Binding a charged and aromatic surface on an aldolase

How does a small protein grip a surface where positive charges sit among aromatic rings? Lysine and arginine are costly to strip of water, while nonpolar rings favor burial. This largely helical site on 2,4-dihydroxyhept-2-ene-1,7-dioic acid aldolase presents both to a 74-residue minibinder.

Target sequence: MIRSVATWKTDHAPKYLVQLCKHFAHKIEVSYSEAQGECRFVCGTVRLEADEQGLRMEATSPDLDQLQQTESVIERHLVRFAFRENLEALAWQRIDAPVETGQPHAQKVTS

Starting binder: GVEYDDDGSRYFIDDNGNFVEFYKLNGYVYLYYYPNAEAAEDPYSYDDEYVEFEAPAGDEAIIARVKEIVRKLQ

All structures and outcomes here are computed predictions, and none comes from an assay. Mutations are always in the binder, and each mutant is built on and compared with the best design so far.

D5Y replaces Asp5, a first-strand residue with no steady target contact. It is predicted to be strongly favorable for binding and is carried forward. Tyr5 lies against the target's His26, probably offering a broad ring surface that aspartate lacks. Elsewhere, binder Asp7 gains a salt bridge to target Lys22, while binder Tyr46 loses contact with target Arg80.

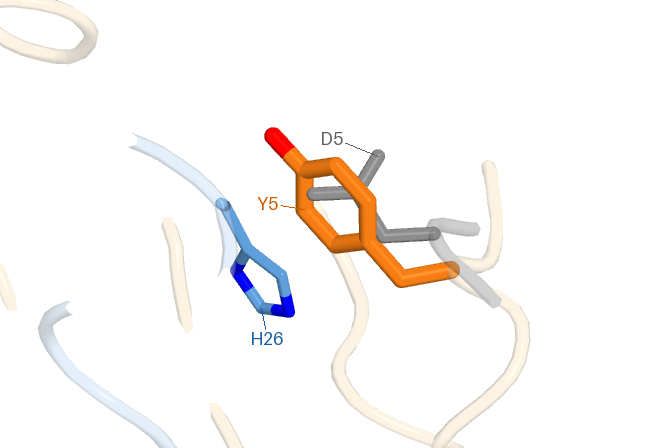
D5Y beside target His26, with the old side chain gray, the new one orange and target residues blue. Each close-up shows one of several predicted models, with close polar atoms joined by dashes; some don't hold up in repeat predictions, and the text doesn't count them.

Y44Q/E52P changes two positions. Loop residue Tyr44 rests on the target's Phe41, Cys43 and Val73 and hydrogen-bonds to its backbone at Val42 and Cys43. Glu52, in strand five, touches target Phe83 and pairs with Arg84. The computed verdict is much worsened binding. No reliable bound arrangement emerges. Losing the ring, losing the charge or putting proline in a strand could each be responsible.

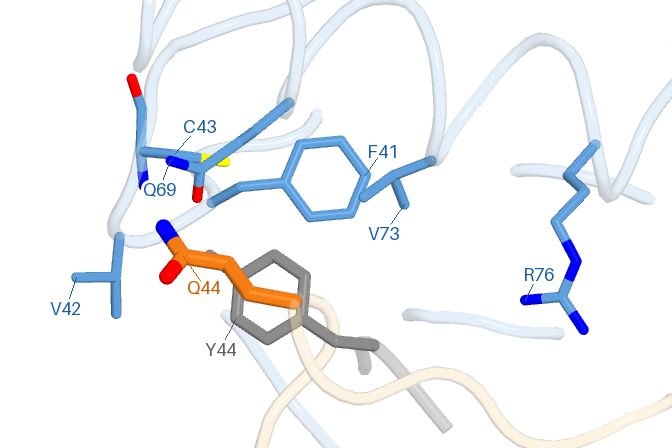
Y44Q with target Phe41, Val42, Cys43, Val73 and Arg76.

E49N neutralizes Glu49, a fifth-strand residue without a steady partner. Relative to the best design so far, it is predicted to be detrimental. Asn49 only grazes the target's Arg80, so direct contacts explain little. Negative charge may help near this basic surface.

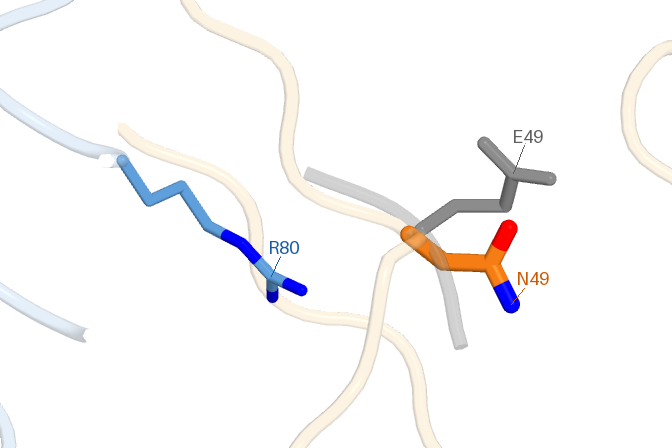
E49N near target Arg80.

D7G/Y44E replaces the Tyr44 ring with an acid and removes the side chain of loop residue Asp7, which bonds to the target's Lys22 and His26. This mutant is expected to lose much of its affinity. Its placement on the target is uncertain. Glutamate probably suits the nonpolar patch poorly, though glycine may also loosen its own loop.

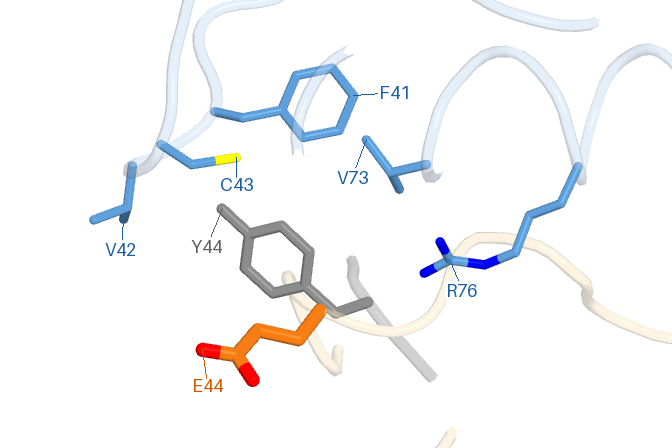
Y44E laid onto the earlier design's pose, with target Phe41, Cys43 and Val73.

Y46K/Y50I alters loop residue Tyr46, which touches the target's Arg76, and Tyr50 in strand five, which hydrogen-bonds to target Gln19 and lies against Arg80, Phe81 and Phe83. Checked in silico, it looks like a large downgrade. Lys46 still touches Arg76, but Ile50 retains only Arg80 and Phe81. Both the shorter reach and a positive charge beside arginines are plausible costs.

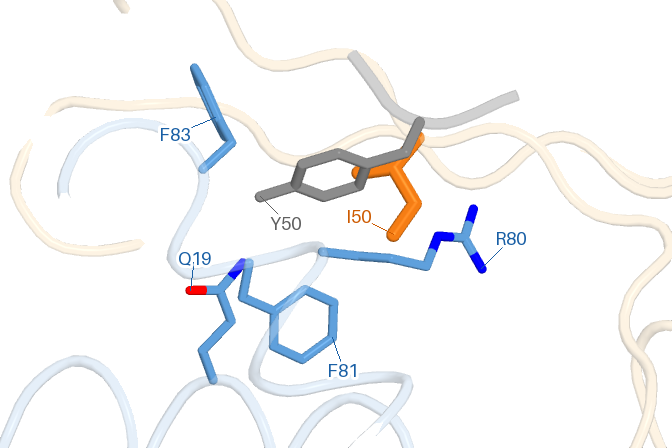
Y50I with target Gln19, Arg80, Phe81 and Phe83.

Y30N/Y50D replaces the same Tyr50 together with Tyr30, which meets the target's Gln19 from strand four. The pair is predicted to be strongly unfavorable. Asn30 hardly reaches Gln19, and Asp50 forms a salt bridge with target Arg80 but leaves both phenylalanines. The new charge pairing apparently cannot repay the loss of two rings.

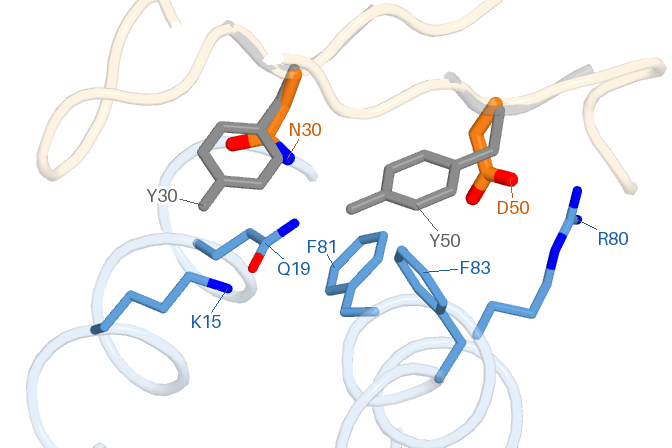
Y30N/Y50D with target Lys15, Gln19, Arg80, Phe81 and Phe83.

Y5V/E41D shrinks Tyr5, the partner of target His26, and shortens Glu41, a helix residue that brushes target Lys27. Modelled binding is greatly worsened. Both contacts persist, although binder Asp7 loses its salt bridge to target Lys22. Valine may cover histidine less well than a ring does, but the two mutations are not separated here.

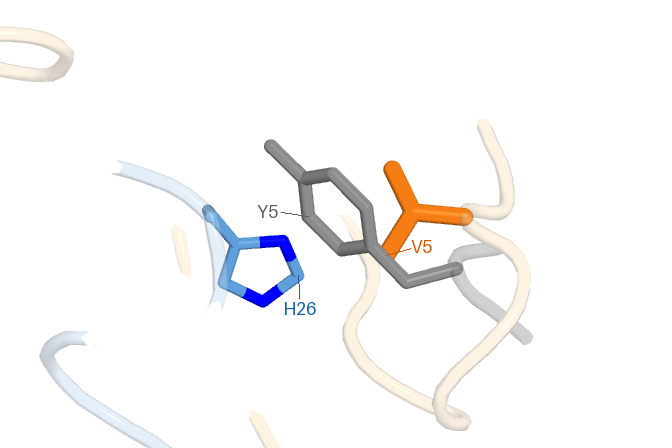
Y5V beside target His26.

P43T changes a loop proline nestled among the target's Phe24, Lys27, Ile28 and Phe41. It is predicted to be highly detrimental to binding. Thr43 keeps only Phe24 and Lys27, and its neighbor Tyr44 loses both its contact with target Phe41 and its hydrogen bond to Val42. Proline probably fills this hollow while also holding the loop in shape.

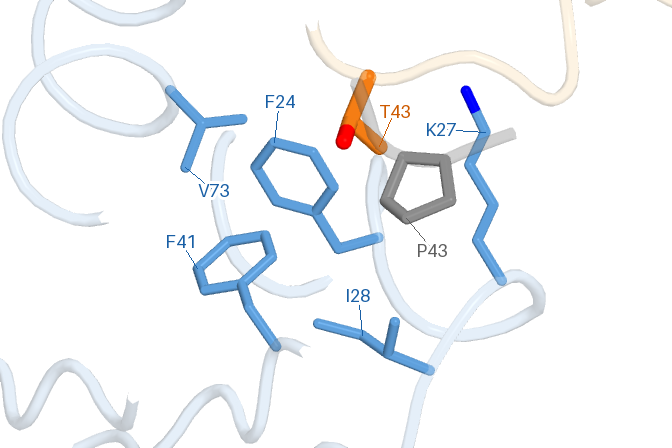
P43T among target Phe24, Lys27, Ile28, Phe41 and Val73.

Y23I replaces Tyr23, which lies along the target's Lys22 from strand three. The mutant is expected to lose affinity sharply. No dependable complex is predicted, so new contacts cannot be assigned. An aromatic face can attract lysine's charge, which a branched aliphatic chain cannot, and that may be the difference.

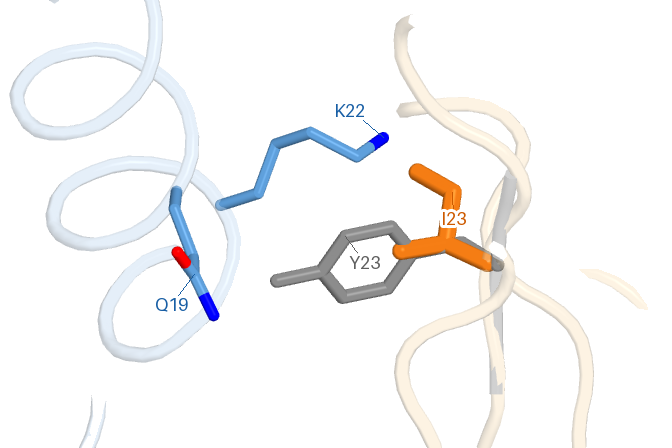
Y23I laid onto the earlier design's pose, with target Gln19 and Lys22.

Y46D/D48Y swaps a ring and an acid within one loop, where Tyr46 touches the target's Arg76 and Asp48 scarcely reaches its Arg80. In silico this looks like an upgrade, and both mutations are carried forward. Asp46 forms a salt bridge with Arg76, Tyr48 settles against target His23, His77 and Arg80, and both make backbone hydrogen bonds to Arg80. The gain may come from the charge pair, the added packing or both.

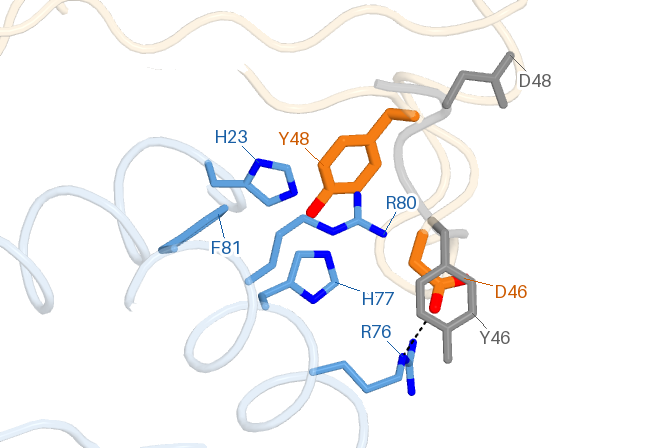
Y46D/D48Y with target His23, Arg76, His77 and Arg80.

Y23T/E52R removes the ring beside the target's Lys22 and reverses the charge of Glu52, which contacts target Phe83 and Arg84. The combination is predicted to be very unfavorable. The binder finds no well-defined position. Arg52 would probably repel Arg84, and threonine offers Lys22 neither a ring nor a charge.

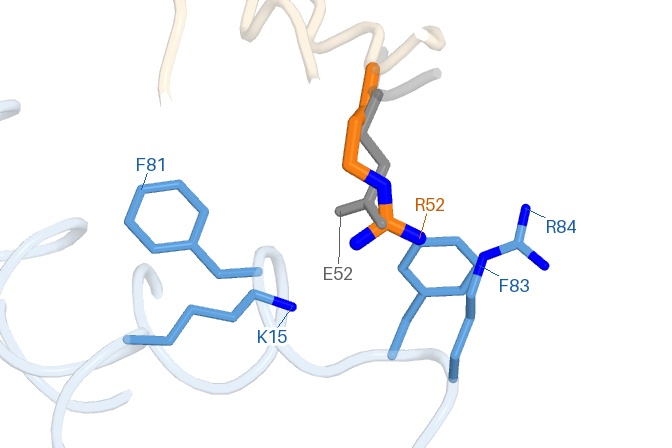
E52R with target Lys15, Phe81, Phe83 and Arg84.

L25Y enlarges Leu25, a third-strand residue seated on the target's Lys15, Val18 and Gln19. The computed verdict is worsened binding. Tyr25 keeps Lys15 and Val18 and adds a hydrogen bond to target Glu34, but gives up Gln19. Leucine's shape seems to fit this helix better.

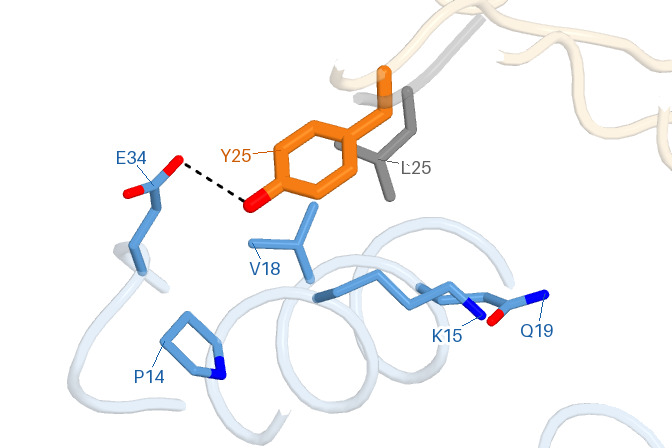
L25Y with target Lys15, Val18, Gln19 and Glu34.

E41G strips the side chain from Glu41, at the fringe of the target's Lys27. Relative to the best design so far, it is predicted to be neutral and is not kept. Gly41 makes the same marginal contact, suggesting that this side chain contributes little. That points toward Y5V as the main cost in Y5V/E41D.

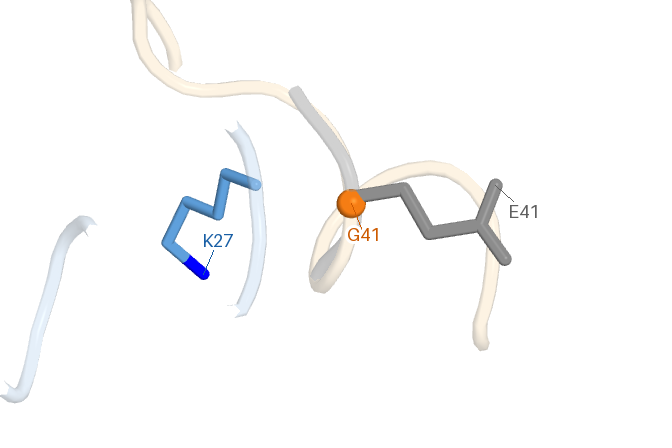
E41G near target Lys27.

E21R/E52R reverses two charges: Glu21 in strand three, which hydrogen-bonds to the target's His26, and Glu52, the partner of its Arg84. This mutant is expected to suffer a large loss of affinity. Its bound geometry is unresolved. Repulsion from an already positive surface is a reasonable explanation, though neither mutation is tested alone.

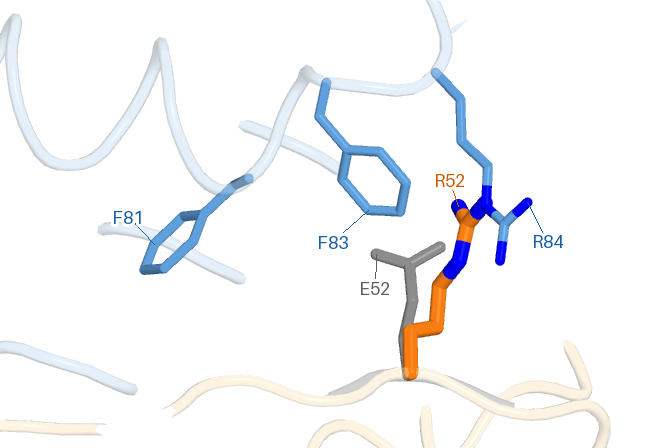
E52R laid onto the earlier design's pose, with target Phe81, Phe83 and Arg84.

Y23D/D42E puts an acid in place of the ring beside the target's Lys22 and lengthens loop residue Asp42, which skims its Lys27. The computation shows an upgrade, and both mutations are carried forward. Asp23 stays against Lys22 and takes over the salt bridge from binder Asp7, while Glu42 remains peripheral. Binder Asp46 also gains a salt bridge to target Arg80. The contacts suggest that Asp23 supplies an attraction that isoleucine and threonine lack, although its effect is not isolated.

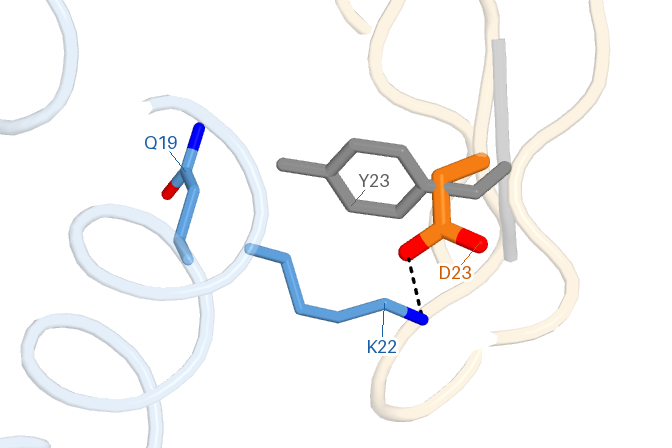
Y23D with target Gln19 and Lys22.

Y5E/E21D changes two partners of the target's His26, the Tyr5 ring and the hydrogen-bonding Glu21. It is predicted to be strongly unfavorable. Glu5 still touches the histidine, but Asp21 loses the hydrogen bond. Aspartate is probably too short, and glutamate, like aspartate and valine at position 5, lacks a flat aromatic face.

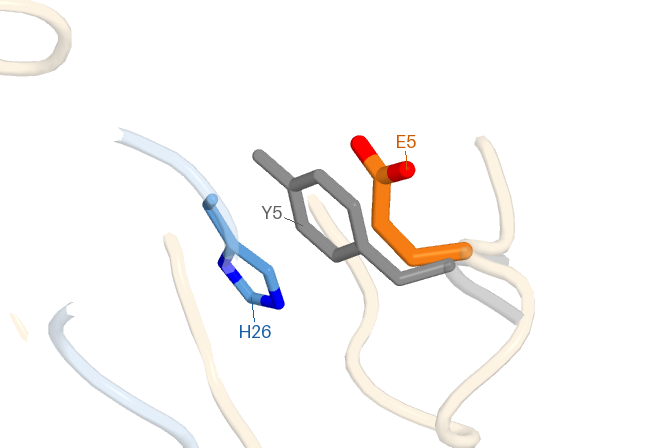
Y5E beside target His26.

N26D/D46A alters loop residue Asn26, which touches the target's Lys15, and Asp46, which pairs with its Arg76 and Arg80. Predicted binding holds steady, and the mutant is not kept. Asp26 still touches Lys15. Ala46 loses both salt bridges but fits against target Arg76, His77 and Arg80 and keeps the backbone hydrogen bond. Those bridges may be dispensable, unless Asp26 or the new packing compensates.

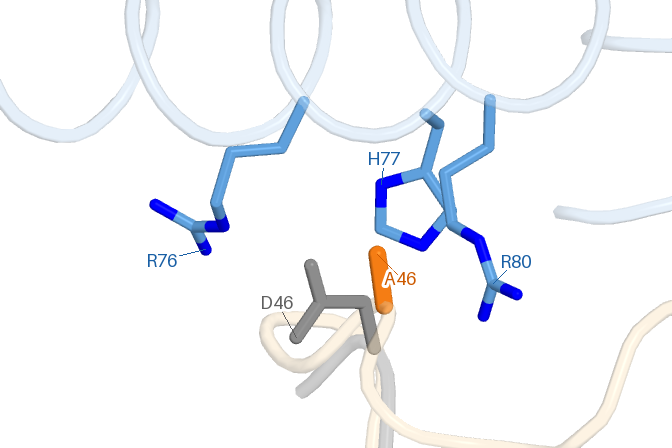
D46A with target Arg76, His77 and Arg80.

The best design overall carries D5Y/Y23D/D42E/Y46D/D48Y. It is predicted to bind far better than the start, with a confidently modelled interface.

Final sequence: GVEYYDDGSRYFIDDNGNFVEFDKLNGYVYLYYYPNAEAAEEPYSDDYEYVEFEAPAGDEAIIARVKEIVRKLQ

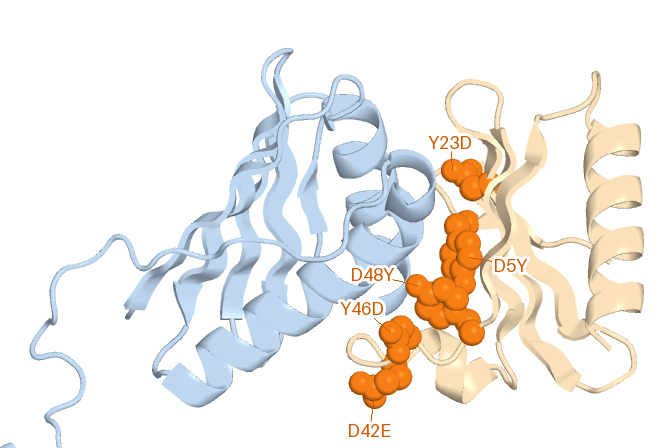
The final complex, with the target pale blue, the binder pale orange and side chains that differ from the start as orange spheres.

The predictions favor a binder that spreads aromatic rings across this site: Tyr5 on the target's His26, Tyr44 on its Phe41, Cys43 and Val73, Tyr48 against its His23 and His77, and Tyr50 on its Phe81 and Phe83. Shape also counts, with binder Pro43 preferred to threonine and Leu25 to tyrosine. Single mutations support Tyr5, Leu25 and Pro43 directly, while the other rings are judged from paired changes.

Around these contacts, the predictions favor acids on the binder: Asp23 for target Lys22, Glu52 for target Arg84, Glu21 to reach target His26, and Glu49 despite its lack of a steady partner. Binder positions 41 and 46 appear more tolerant. The changes to avoid are new positive charges facing this basic surface, branched neutral residues at position 23, and acids in place of the rings at 5, 44 and 50.